# Recognizing a strand surface on peroxynitrite isomerase

The target is peroxynitrite isomerase from Actinomycetes, or possibly one domain of it: MNIDIEVPEGLDPQLTALGWMVGSWEGTGNGTDHDGRDFEFEQRIQFWPGGGPYMYYLAQAFELDADGKPGAMLDMETGFWRPRPDASLEVTLTNSGGWTEVLVGKIQITRIDLRSDAVMRTESASVEHSAGQRLYGKVEGDLMYALDRATTQHELRPHMWARLKRV

The starting design is a 64-residue minibinder: GGEPVSQREFMRILKALFEFVISDEPPDMAELEQTKKDMQEAVANSSKVQPTLVKFAEELLKLV

In silico complex, binder last:
């Protein structure tokens, strides 16, 4: 079993294309924030099916300090990945920085492309996140991704990228 | 040339390389070799590029 809880029923047939992602992933990555400051982080990502044509998603990133130890939580986000029979993909998520985001995209075997369809922010959001673009893939058994972010003051540019091992 | 690569151009090449890295399809070898060469040149001329992007590019070059 690749997750902490038992699946209440077998994998929904529409989740087959994302079945390789089910479970828990951990690793490190690098990024740059909206002010141009570079950072390194440790991240945990979990996917698990909920018994229908969606899977639950949770990602937790912890900024690494100068000694390479996990410190304060950088952010976390959670939501649902909703594959469609035509290999399109819908993602709905909420981020601890104070925004919610709908992403749309497609699945090409293990390559996954996503881009924002809509972003809504609270007034006190930690950054004026306006759009995202994500690429995910399976590389030598590992989950790799690159996440680009736009804000109201900057066009899309690299924000976070990582390589995570299944745990 | 040997002119410093802009961050925008570096990111364009980096994305192209990453797409090769995550692809399940066999690559067009001519396109892959050109992208590797472009990325290697961009890394060599990366004085205007954030260091973490250069690090990512170097990691990707090891995978192709």
């Amino acid at each position: 079993m690749n997750i902490d809880i038992e699946v209440p029923e077998g994998l929904d047939p529409q989740l087959t294309a994302l079945g390789w992602m089910v479970g828990s992933w951990e690793g490190t990555g690098n990024g740059t924030d909206h002010d141009g400051r570079d950072f390194e982080f440790e991240q945990r990502i979990q996917f698990w099916p909920g018994g229908g044509p969606y899977m639950y998603y949770l990602a937790q990133a912890f900024e690494l300090d100068a000694d390479g130890k996990p410190g304060a939580m950088l952010d976390m986000e959670t939501g649902f990945w909703r594959p469609r029979p035509d290999a399109s993909l819908e993602v709905t998520l909420t981020n601890s920085g104070g925004w919610t985001e709908v992403l749309v995209g497609k699945i090409q075997i293990t390559r996954i492309d996503l881009r924002s369809d809509a972003v809504m922010r609270t007034e006190s959001a930690s950054v004026e996140h306006s759009a995202g673009q994500r690429l995910y893939g399976k590389v030598e058994g590992d989950l790799m991704y690159a996440l680009d972010r736009a804000t109201t003051q900057h066009e899309l540019r690299p924000h976070m990228w990582a390589r995570l091992k299944r745990v | 040339g040997g002119e410093p690569v802009s961050q925008r151009e570096f990111m364009r090449i980096l994305k192209a390389l990453f797409e090769f890295v995550i692809s399940d399809e066999p690559p067009d070898m001519a396109e892959l070799e050109q992208t590797k060469k472009d990325m290697q040149e961009a890394v060599a001329n990366s004085s205007k590029v954030q260091p973490t992007l250069v690090k990512f590019a170097e990691e990707l070059l090891k995978l192709v």

The site lies mostly on β-strands. Target Leu135, Met144, Ala146 and Trp161 form a nonpolar patch, bordered by charged residues such as Arg111, Asp148 and Arg163. The binder covers it with helices 1 and 3 and nearby loops. All structures and binding outcomes here are computational predictions rather than experimental measurements. Each candidate carries two binder mutations and is compared with the working design, the best so far.

## Helix 1 against the strands

Lys15His with Asp24Glu is expected to hurt. In helix 1, Lys15 hydrogen-bonds to target Gln133 and lies against Leu135; histidine trades both for a hydrogen bond to Asp148. In the following loop, the longer Glu24 still touches target Ile109 and Thr110 but loses the bond to the Thr110 backbone.

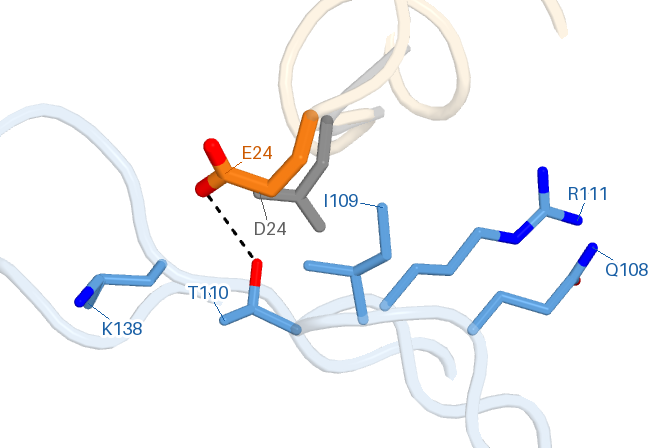
Asp24Glu near target Ile109 and Thr110, with the old side chain gray, the new one orange and target residues blue. Dashes in these pictures mark polar contacts in a single prediction; some don't hold up in repeat predictions, and the text doesn't count them.

Phe18Met with Ile22Arg is expected to hurt badly. Phe18 rests on target Leu135, Met144, Tyr145 and Ala146, while Ile22, a turn later, covers Arg111, Leu135 and Gly137. No reliable pose emerges. Losing the ring and placing a positive charge near target Arg111 are both plausible causes.

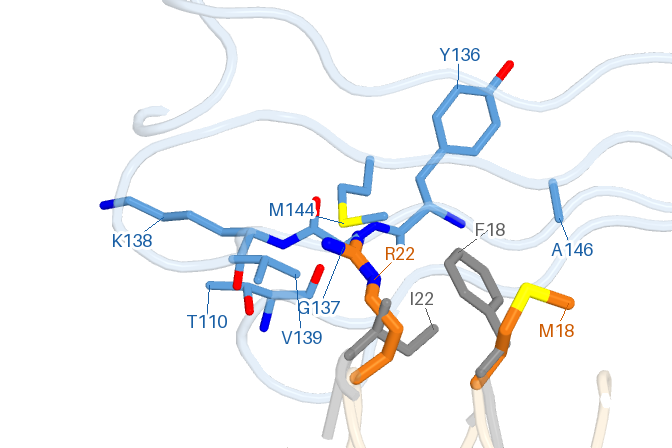
Ile22Arg and Phe18Met, laid onto the earlier pose, near target Gly137, Met144 and Ala146.

The next candidate, Lys15Ile with Ile22Ala, is also expected to hurt greatly. Its placement is uncertain, but isoleucine cannot replace the lysine's hydrogen bond, and alanine probably leaves the surface over target Gly137 unfilled.

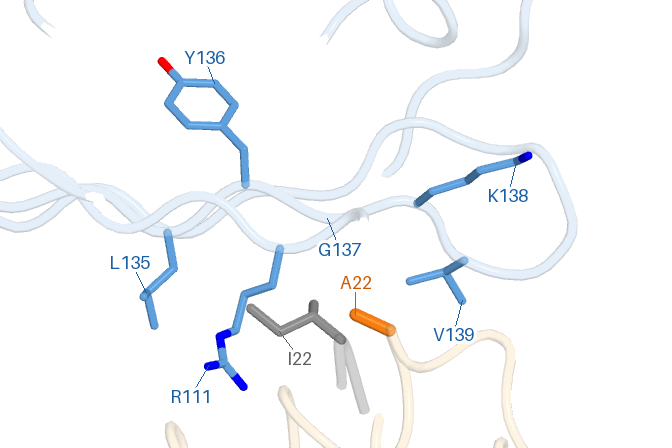
Ile22Ala beside target Arg111, Leu135 and Gly137.

Combining Phe18Ile with Leu63Val is expected to hurt severely, and again the binder finds no dependable position. Both original residues touch target Met144, Leu63 from helix 3. The replacements remain nonpolar but are shorter, suggesting that reach matters as well as hydrophobicity.

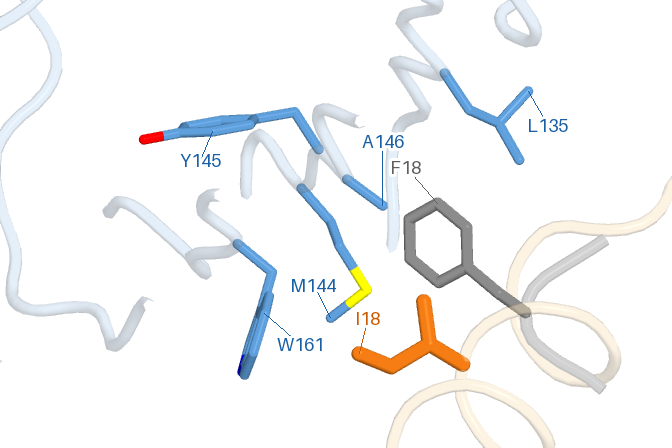
Phe18Ile near target Leu135, Met144 and Ala146.

## The margins of the patch

Ile22Ser and Thr52Ser together are expected to hurt a great deal. Ser22 gives up the isoleucine's packing, making only a backbone hydrogen bond with target Thr110. In helix 3, residue 52 leaves target Asp38 and Trp161 for Asn30. The binder shifts, and Phe18 loses target Ala146, as though the smaller side chains no longer hold it in register.

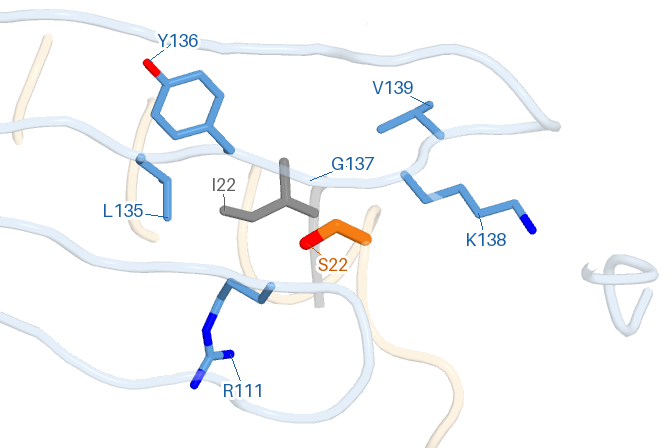
Ile22Ser beside target Arg111, Leu135 and Gly137.

Met11Ile with Glu19Asp, both in helix 1, is expected to help greatly. Ile11 keeps the methionine's contact with target Pro158 but releases Arg157. Asp19 retains the salt bridge to target Arg111 without the glutamate's packing. Shorter, less flexible side chains may cost less to immobilize, though the contacts alone do not explain the gain. This becomes the working design.

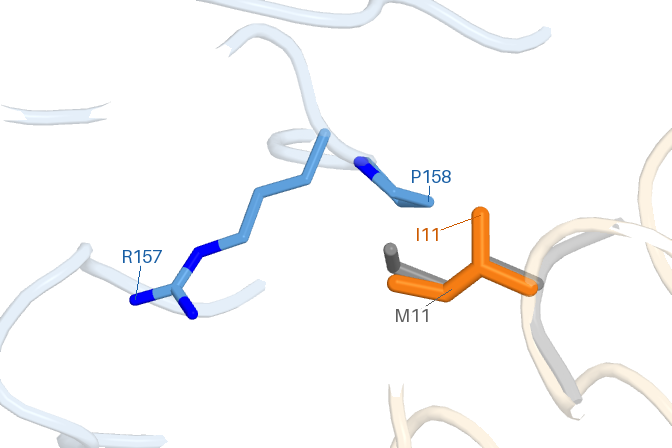
Met11Ile near target Arg157 and Pro158.

## The nonpolar center and its neighbors

Phe18Gln paired with Phe56Leu is expected to hurt heavily, leaving no trustworthy pose. Phe56, in helix 3, normally lies on target Ala146 and Trp161. The pair removes both rings from the patch and puts a polar amide where it would probably lack partners.

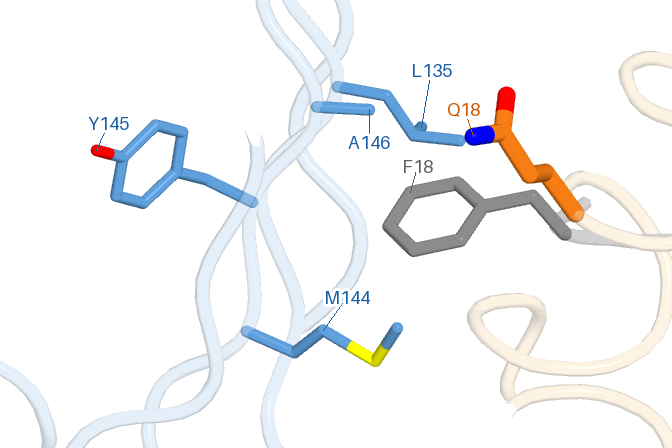
Phe18Gln near target Leu135, Met144 and Ala146.

Phe18Met, this time with Leu63Ile, is expected to hurt. In a shifted pose, Met18 holds target Met144 and Ala146 and reaches Trp161, but loses Leu135 and Tyr145. Residue 63 moves from target Met144 to Glu140. A flexible chain seems an incomplete substitute for a broad ring, although either mutation may be responsible.

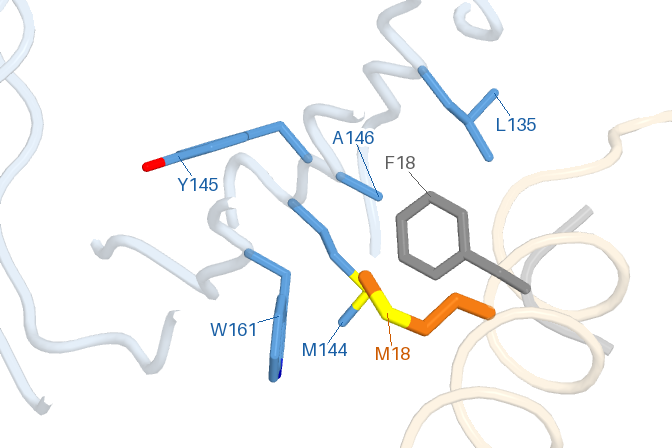
Phe18Met among target Leu135, Met144, Ala146 and Trp161.

Together, Ile22Lys and Phe56Met are expected to hurt sharply. The complex is too uncertain to show new contacts. Lysine would replace compact packing with a charge that target Arg111 may repel, while methionine offers Trp161 no flat face.

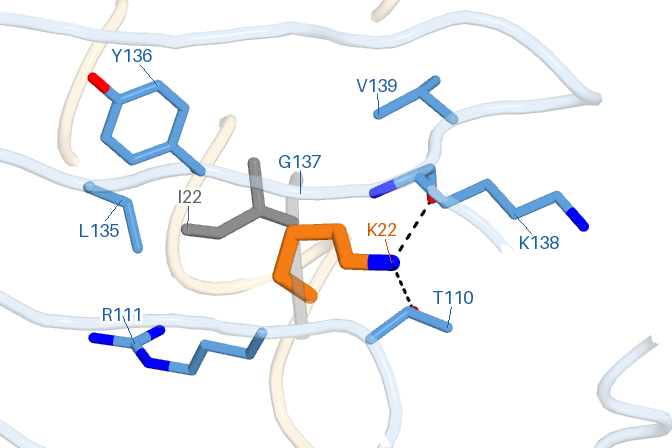
Ile22Lys near target Arg111, Leu135 and Gly137.

## Charged partners and the helix 3 face

Lys15Ala with Asp19Asn is expected to hurt. In the working design, these positions form salt bridges with target Asp148 and Arg111, respectively. Ala15 makes no lasting contact, and neutral Asn19 keeps only a hydrogen bond to Arg111. The loss of charge pairing is the likely cost.

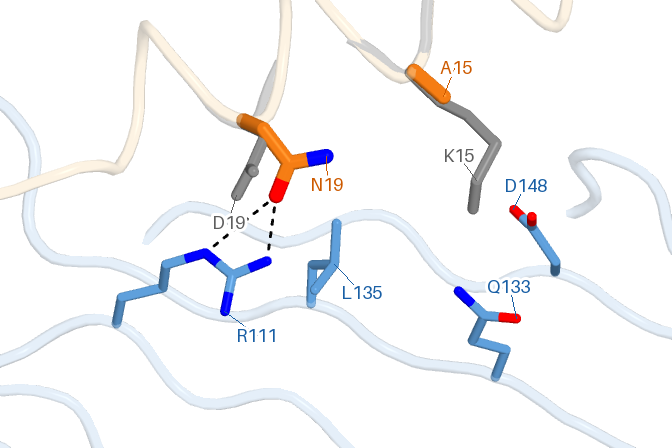
Asp19Asn and Lys15Ala near target Arg111, Gln133 and Asp148.

Phe56Leu returns with Leu63Tyr, and the pair is expected to hurt greatly. Leu56 leaves target Ala146 and Trp161 for Met144. Tyr63 moves from Met144 to target Val139 and Glu140 and hydrogen-bonds to Arg163. As the binder shifts, its Asp24 loses the bonds to target Thr110, and its Arg8 leaves Glu155 and approaches the like-charged Arg157. These distant losses may outweigh the local gains.

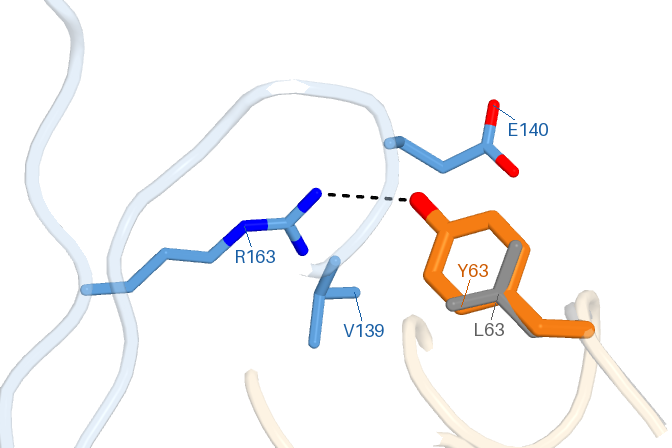
Leu63Tyr near target Val139, Glu140 and Arg163, with the old binder laid onto the new pose.

Asp19Lys with Leu53Val is expected to make little difference. Lys19 gives up the bridge to target Arg111 and leans on Leu135. In helix 3, residue 53 exchanges target Pro158 and Trp161 for Asn30. The pose changes, bringing binder Gln7 and Arg8 against target Gly31, Thr32 and Asp38, which may compensate. The working design stays as it is.

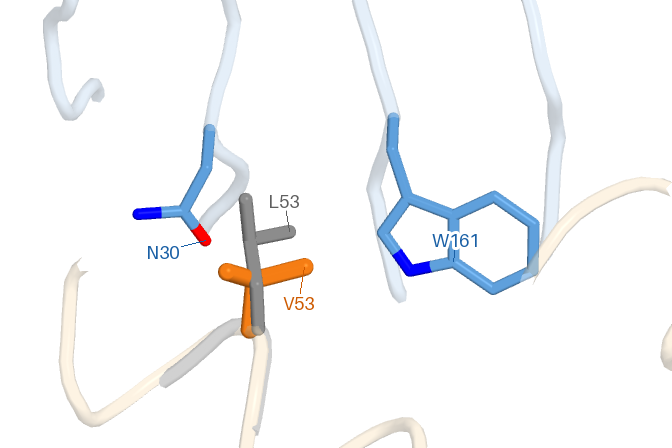
Leu53Val near target Asn30 and Trp161, with the old binder laid onto the new pose.

Asp24Pro with Phe56Asp is expected to help. Pro24 abandons the hydrogen bonds to target Thr110 and Arg111, resting on Gln108 and Ile109, and may stiffen the loop. Asp56 replaces the ring's packing with a salt bridge to target Arg163, a hydrogen bond to Trp161 and contact with Met144. The binder shifts here too, with Gln7 and Arg8 again meeting target Gly31, Thr32 and Asp38. Position 56 apparently can take a charge when partners are within reach. Neither mutation can be credited alone, and both enter the working design.

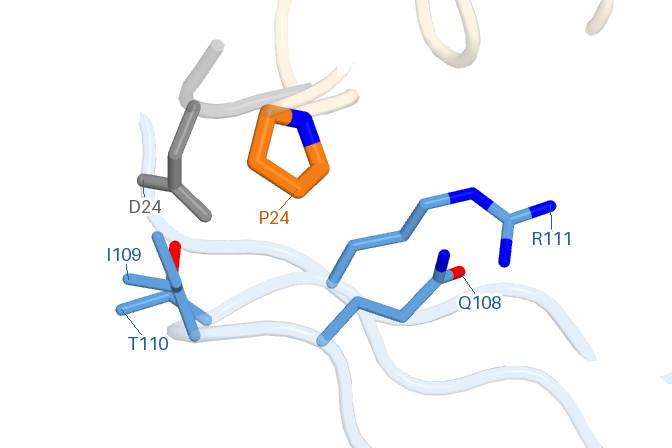
Asp24Pro beside target Gln108, Ile109 and Thr110.

## Around target Arg111 and Trp161

The candidate bearing Asp19Gln and Ile22Phe is expected to hurt. Gln19 still touches target Arg111 but cannot form the salt bridge. Phe22 extends to target Lys138 and Val139 and loses Leu135, while binder Phe18 loses Val139 and Pro24 loses Ile109. The larger ring may displace its neighbors.

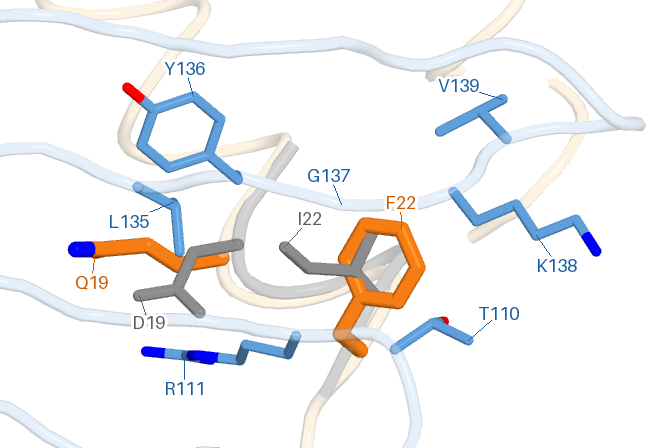
Ile22Phe and Asp19Gln near target Arg111, Leu135 and Val139.

Leu14Phe with Ser23Gln is expected to hurt badly. In helix 1, Phe14 keeps the leucine's contact with target Trp161 and adds Met144, but binder Ile11 loses Trp161, and Asp56 loses both its Trp161 bond and its Met144 contact. Crowding is a reasonable inference. In the loop, Gln23 merely grazes target Arg111, to which serine was hydrogen-bonded.

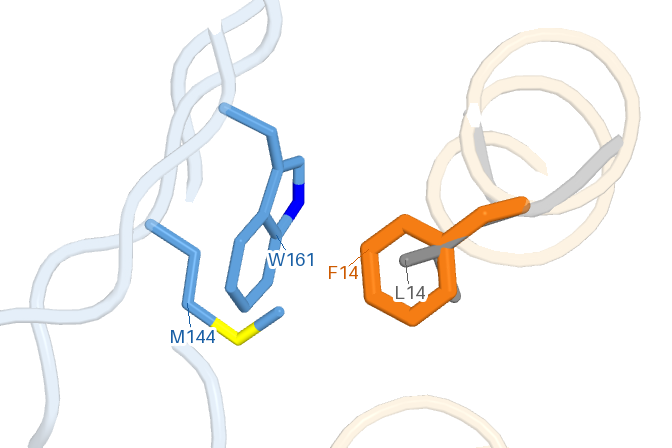
Leu14Phe beside target Met144 and Trp161.

Leu14Ile with Lys48Arg is expected to leave binding essentially unchanged. Isoleucine, the same size as leucine, still meets target Trp161, and loop residue 48 only brushes target Asp38 in either form. Neither mutation is kept.

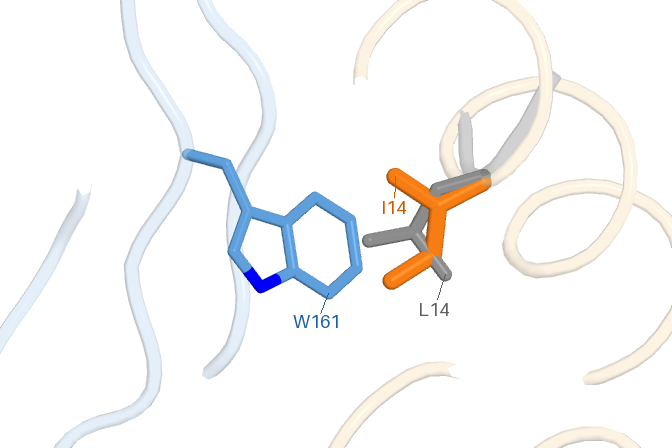
Leu14Ile beside target Trp161.

## What the surface asks of a binder

The best design carries Met11Ile, Glu19Asp, Asp24Pro and Phe56Asp. It is predicted to bind far better than the start, with a confidently modelled interface: GGEPVSQREFIRILKALFDFVISPEPPDMAELEQTKKDMQEAVANSSKVQPTLVKDAEELLKLV

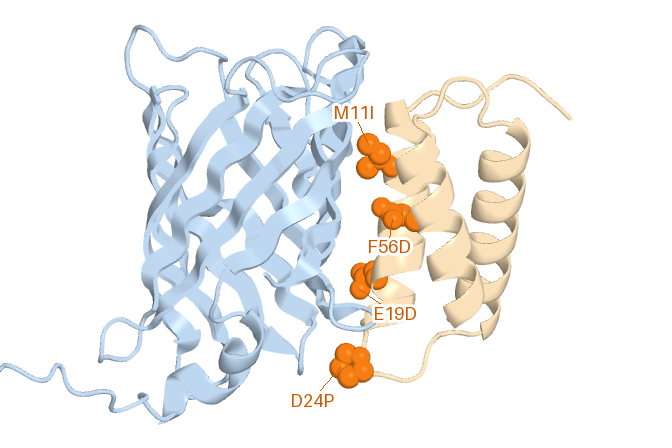
The final complex, with the target pale blue, the binder pale orange and the side chains that differ from the start as orange spheres.

Because mutations came in pairs, preferences at single positions remain inferences. The predictions favor a nonpolar center on binder helix 1: Phe18 across target Leu135 and Met144, Ile22 over Gly137, Ile11 against Pro158, and leucine or isoleucine at 14 against Trp161. Every candidate that replaces Phe18 or Ile22 fares worse, as does each that replaces Leu63 in helix 3.

Around that center, they favor matched polar partners: binder Lys15 with target Asp148 and Gln133, Asp19 and Ser23 with Arg111, and Asp56 with Arg163 and Trp161, alongside proline at 24. The bridge at 19 appears dispensable when a shifted pose supplies other contacts.

The predictions argue against small, charged or aromatic residues at 22, loss of the ring at 18, removal of the lysine at 15, leucine or methionine at 56, and extra bulk at 14 that could crowd target Trp161.